Q: An arginine on one strand of the target lies in the middle of this site. The target is a polyisoprenoid-binding protein from Micrococcaceae, and the design is a 92-residue minibinder.

Target: MSALPLNLTPGTWNLDAAHTEIGFSVRHAAIARTRGRFTADSGVLTVGETLDDTKLEVTLNVASVNTSNQGRDEHLRSADFFDTETHPKAHFVSTKISGEGSALTVEGEFTLRGTTKPLTLEVDFAGVVTDPMGATRCGGEATAELSRKEFGLTWNAALETGGVMVGDKVRLQIDAEFIKDNA

Starting design: SLSLEERMRLFVEEAARRYMPKLPELLGVSEEEVEELREAVAEELRELVRRAVESDPEYLRFSDEEEREEMQELYVILAFLRAREKARRRQQ

How do they meet?

A: That arginine is the target's Arg27, and a binder loop and the binder's third helix gather around it. The same helix also reaches the target's Ala29, Ala30 and Met165. Every structure and outcome here is a computed view of the interface, with no laboratory measurement behind it. Each binder mutant is compared with the reference, the best design so far.

Q: What does p.Leu27Asp do? This is the binder's own Leu27, in helix 1, with no consistent target contact.

A: The modelled interaction gets much weaker, and the mutant has no reliable placement on the target. Interface contacts don't explain this; a charge replacing leucine may disturb the binder's fold.

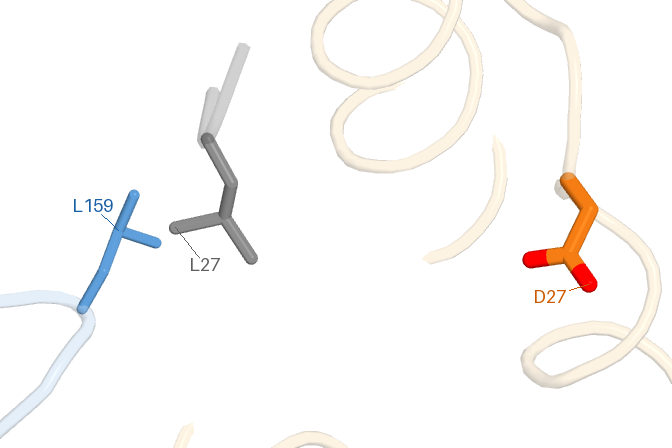
The p.Leu27Asp mutant overlaid on the reference pose near target Leu159, with the old side chain gray, the new one orange and target residues blue. These views use one predicted model apiece and draw its polar contacts as dashes; only those that persist from model to model count as bonds in the text.

Q: In the binder's loop, Arg61 makes a backbone hydrogen bond to target Arg27. What about p.Arg61Glu?

A: It is a better predicted binder and becomes the reference. Glu61 makes the same backbone bond, so direct contacts don't account for the gain. A negative charge may simply be more comfortable near a surface rich in arginine and lysine.

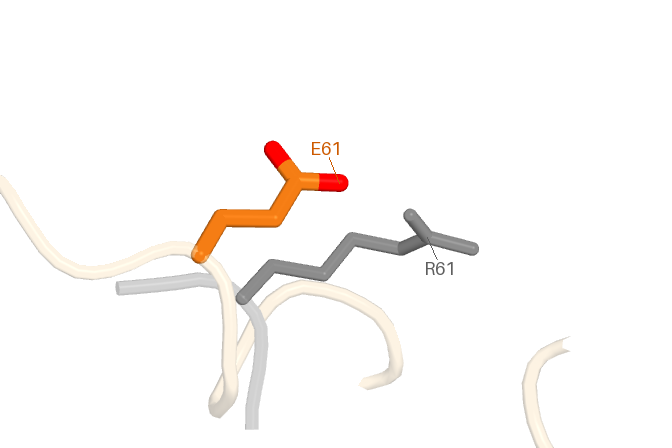
The site of p.Arg61Glu, with no target residue near enough to be drawn.

Q: Its neighbour Phe62 rests against target Arg27. How does p.Phe62Glu fare?

A: The modelled interaction weakens. Glu62 makes a backbone hydrogen bond to target Arg171 but no longer packs against Arg27. Some contacts form elsewhere, while the binder's Tyr59, Glu61 and Ser63 lose hydrogen bonds. The ring probably covers the arginine and steadies the loop in a way that a carboxylate cannot.

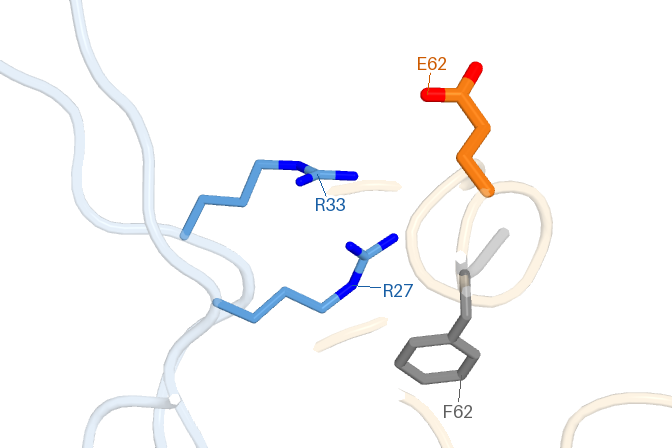
The p.Phe62Glu site with target Arg27 and Arg33, the old binder overlaid on the new pose.

Q: Take p.Glu70Arg, in helix 3. Glu70 forms a salt bridge with target Lys149, lies against Gly167 and Asp168, and hydrogen-bonds to the Asp168 backbone.

A: This is a much poorer predicted binder, with no convincing bound arrangement. Arginine would face a like charge in Lys149, and it cannot accept a backbone hydrogen bond as glutamate can, which likely explains the loss.

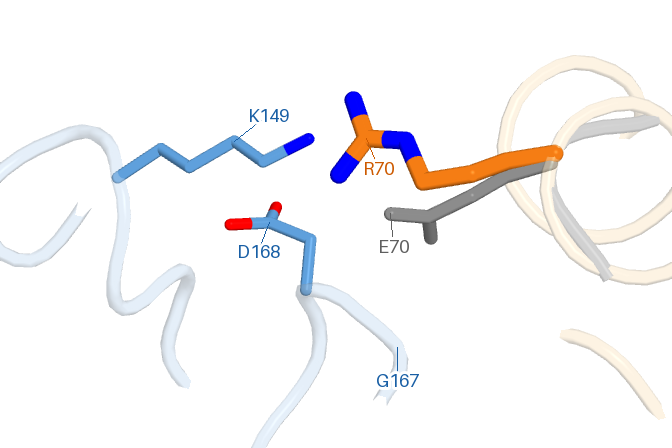
The p.Glu70Arg mutant overlaid on the reference pose, with target Lys149, Gly167 and Asp168.

Q: The binder's loop residue Tyr59 makes a backbone hydrogen bond to target Arg27, packs against Arg27, Ala32 and Arg33, and hydrogen-bonds to the backbones of His28 and Ala32. What happens with p.Tyr59Phe?

A: The modelled interaction gets weaker. Of those contacts, Phe59 retains only the backbone bond to Arg27. Since the packing disappears along with the hydroxyl's bonds, the hydroxyl seems to hold the ring in place.

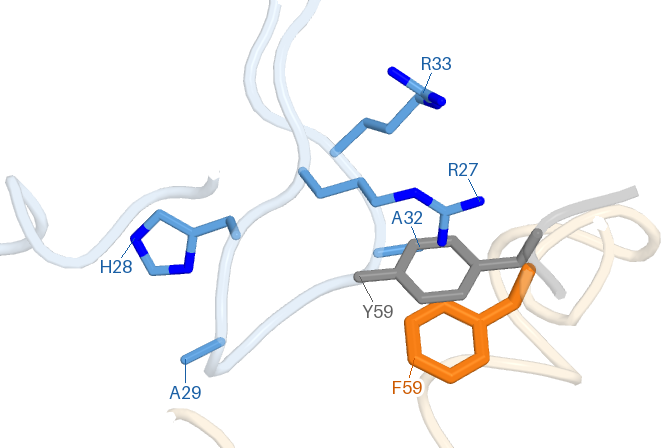
The p.Tyr59Phe site with target Arg27, His28, Ala29, Ala32 and Arg33.

Q: And p.Ser55Gly? Ser55, in helix 2, only grazes target Ala32.

A: That makes a poorer predicted binder. Gly55 grazes Ala32 too, but the binder's Ala52 loses its packing there, and Tyr59 its bond to the Ala32 backbone. Glycine may loosen the end of the helix that positions both.

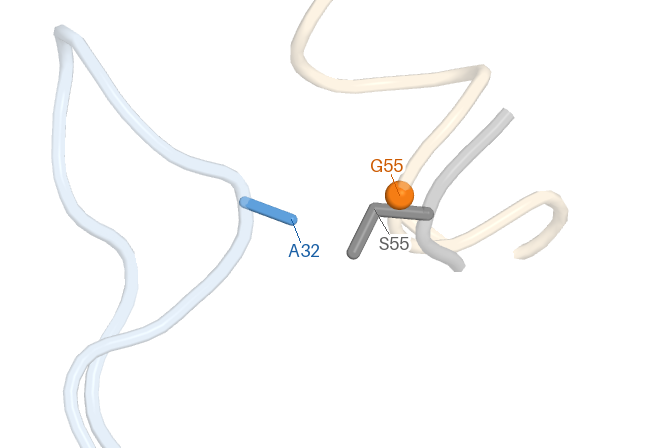
The p.Ser55Gly site beside target Ala32.

Q: Tyr75, in helix 3, leans on target Ala29 and hydrogen-bonds to its backbone. What comes of p.Tyr75Phe?

A: The modelled interaction stays about the same, and the reference stands. Phe75 still leans on Ala29, without the hydrogen bond, and the binder's Tyr59 loses its bond to target Ala32. The hydroxyl at position 75 appears dispensable.

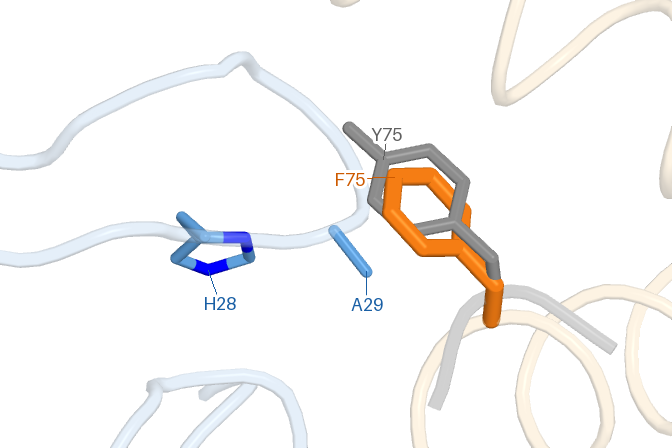
The p.Tyr75Phe site with target His28 and Ala29.

Q: What about p.Tyr59Val, replacing the loop tyrosine that contacts target Arg27, His28, Ala32 and Arg33?

A: It is a far poorer predicted binder, and no dependable complex emerges. Short, branched valine presumably cannot fill the ring's space, and it has no hydroxyl to offer the target's backbone.

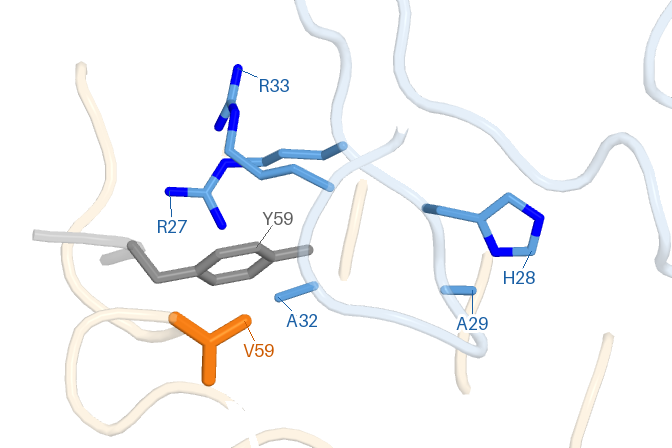
The p.Tyr59Val site with target Arg27, His28, Ala29, Ala32 and Arg33.

Q: Glu67, in helix 3, forms salt bridges with target Arg27 and Arg171 and packs against Lys169, though it is close to the like-charged Glu145. How does p.Glu67Pro do?

A: The modelled interaction becomes much weaker, leaving the binder's position uncertain. Proline removes the charge and may also distort the helix; this mutant cannot separate the two effects.

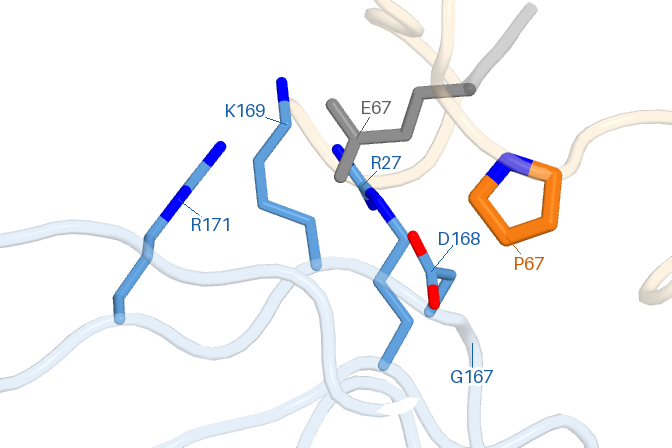
The p.Glu67Pro site with target Arg27, Gly167, Asp168, Lys169 and Arg171.

Q: Further along that helix, Leu78 packs against target Ala29, Ala30 and Met165. What does p.Leu78Thr give?

A: A much better predicted binder, and the new reference. Thr78 keeps both alanines and leaves Met165. The binder's Glu61 and Tyr75 also lose hydrogen bonds, and Glu67 its bridge to target Arg171, so the contacts offer no explanation. Perhaps a polar side chain sits more easily than leucine at this edge of the site.

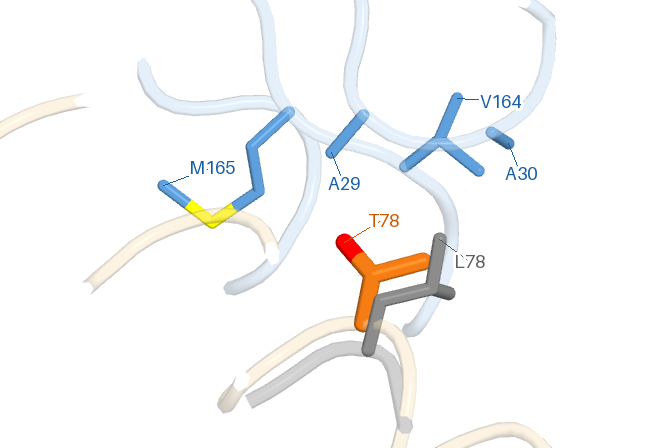
The p.Leu78Thr site with target Ala29, Ala30, Val164 and Met165.

Q: Leu48, in helix 2, just brushes target Ala29 and Ala30. What is the effect of p.Leu48Trp?

A: The modelled interaction gets far weaker. Trp48 does pack against Ala30, and the binder's Tyr59, Glu61 and Tyr75 gain hydrogen bonds, so the contacts alone would mislead. The bulky ring may crowd the binder's helices or the target's loop.

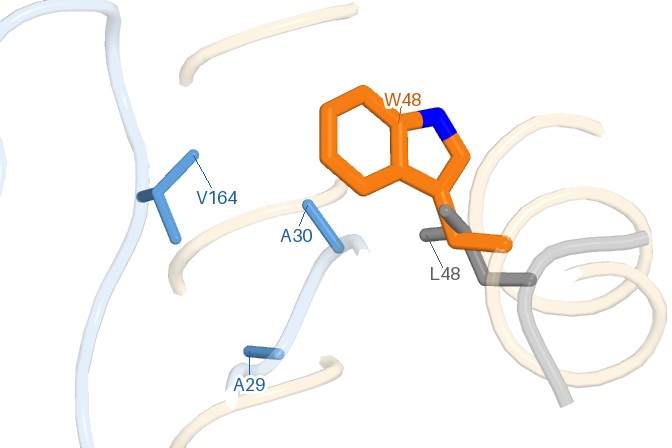
The p.Leu48Trp site with target Ala29, Ala30 and Val164.

Q: Asp56, in the binder's loop, has a salt bridge with target Arg33. What about p.Asp56Glu?

A: The modelled interaction gets stronger, and this mutant takes over as the reference. Glu56 pairs with both Arg33 and Arg171 of the target. The extra methylene probably gives the same charge enough reach to serve both arginines.

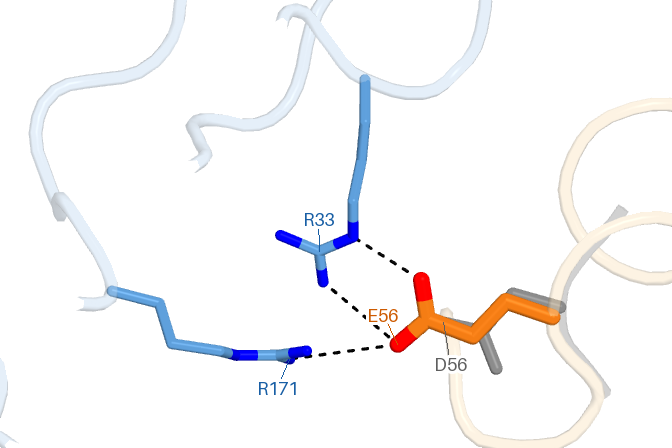
The p.Asp56Glu site with target Arg33 and Arg171.

Q: Met71, in helix 3, lies against target Arg27. How does p.Met71Ala turn out?

A: It is a much poorer predicted binder, with no trustworthy docking position. A methyl group probably falls short of the arginine and leaves a gap in the middle of the interface.

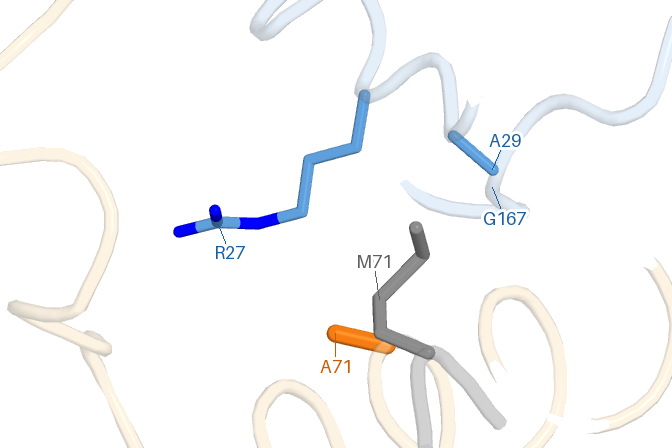
The p.Met71Ala site with target Arg27, Ala29 and Gly167.

Q: Consider p.Glu66Asp, at a helix 3 position with no lasting target contact.

A: The modelled interaction is essentially unchanged, so the reference stays. Asp66 makes no lasting contact either. With the charge preserved and no partner to reach, length seems to matter little.

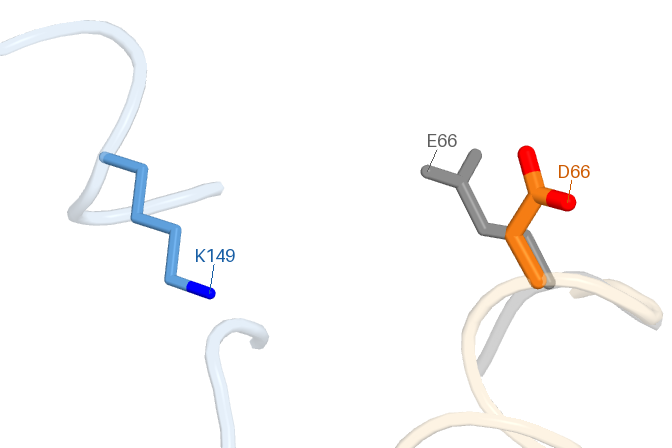
The p.Glu66Asp site with target Lys149.

Q: In the current reference, Tyr59 packs against target Arg27 and Ala32, with a backbone hydrogen bond to Arg27 and a bond to the Ala32 backbone. What does p.Tyr59Ser do?

A: The modelled interaction weakens greatly. Ser59 keeps only the backbone bond to Arg27, and the binder's Glu56 trades target Arg171 for Arg35. A hydroxyl apparently needs the ring to carry it far enough and to supply the packing.

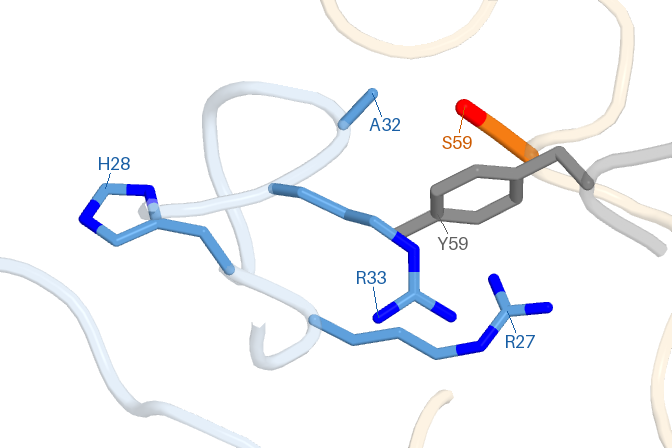
The p.Tyr59Ser site with target Arg27, His28, Ala32 and Arg33.

Q: Thr78, in helix 3, sits against target Ala29 and Ala30. And p.Thr78Glu?

A: It is about as good a predicted binder, and Thr78 stays in the reference. Glu78 touches both alanines and also Met165, as leucine did. Leaving Met165 is therefore unlikely to explain threonine's advantage over leucine; polarity fits both results better.

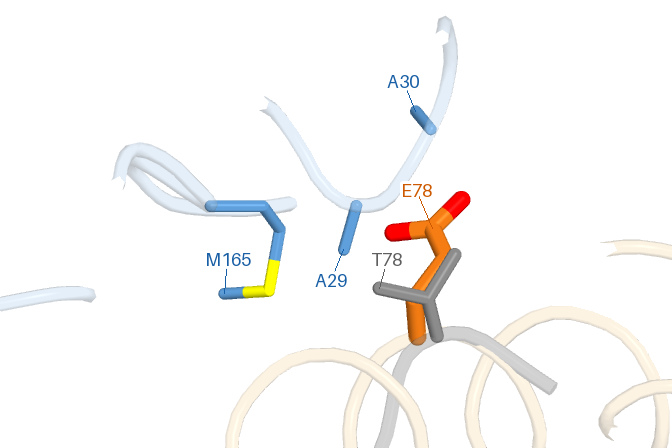
The p.Thr78Glu site with target Ala29, Ala30 and Met165.

Q: What happens with p.Tyr59Trp, where the loop tyrosine packs against and hydrogen-bonds with target Arg27 and Ala32?

A: The result is a far poorer predicted binder. Trp59 keeps the backbone bond to Arg27 and packs against Ala32, but loses the Arg27 packing and the bond to the Ala32 backbone. Taken with phenylalanine, valine and serine, this suggests the site needs both tyrosine's shape and its hydroxyl.

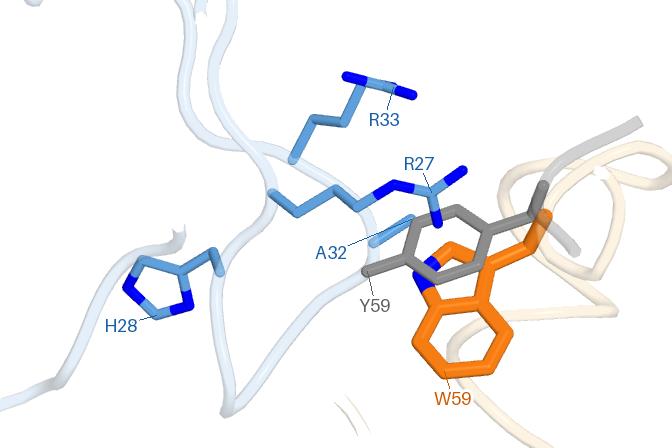
The p.Tyr59Trp site with target Arg27, His28, Ala32 and Arg33.

Q: How about p.Met71Gln, replacing the helix 3 methionine that rests on target Arg27?

A: The modelled interaction gets weaker, though less so than with alanine. Gln71 still packs against Arg27, and the binder's Glu67 now does too. Similar length probably preserves the contact, while a polar amide suits the spot less than methionine's nonpolar tip.

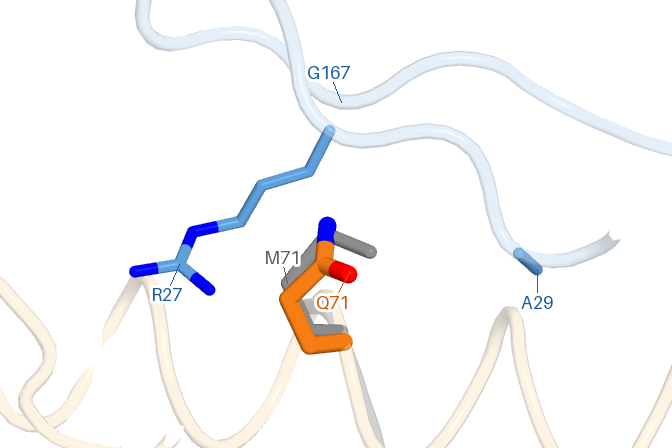
The p.Met71Gln site with target Arg27, Ala29 and Gly167.

Q: Which design is best overall?

A: The one carrying p.Arg61Glu, p.Leu78Thr and p.Asp56Glu. It is a much better predicted binder than the starting design, and its interface is modelled with confidence.

Final design: SLSLEERMRLFVEEAARRYMPKLPELLGVSEEEVEELREAVAEELRELVRRAVESEPEYLEFSDEEEREEMQELYVITAFLRAREKARRRQQ

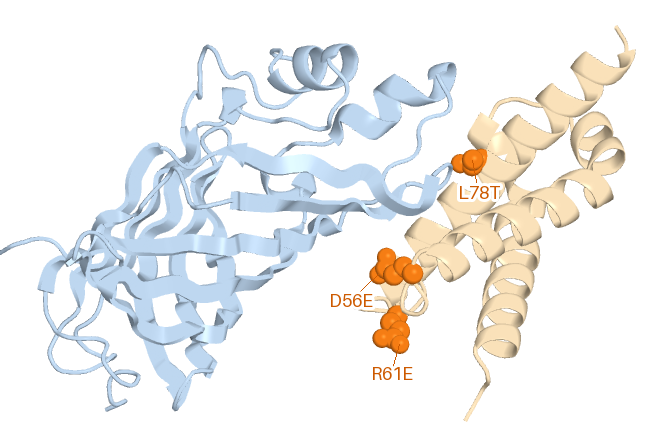
The whole final complex, with the target pale blue, the binder pale orange and the side chains that differ from the start as orange spheres.

Q: What does this target want from a binder?

A: The predictions favor surrounding the target's Arg27 with tyrosine at binder position 59, phenylalanine at 62, a long nonpolar methionine at 71 and glutamate at 67 for the salt bridge. They also favor glutamate at 56 to reach target Arg33 and Arg171, at 70 to bond with the Asp168 backbone, and at 61 in place of arginine. Beside the target's Ala29 and Ala30, either tyrosine or phenylalanine serves at binder position 75, and threonine or glutamate is preferred to leucine at 78.

On the binder, they argue against replacing Tyr59, shrinking Met71 or making it polar, and putting glutamate at 62, arginine at 70 or proline at 67. They also disfavor aspartate at 27, tryptophan at 48 and glycine at 55, positions that hardly touch the target but may support the residues that do.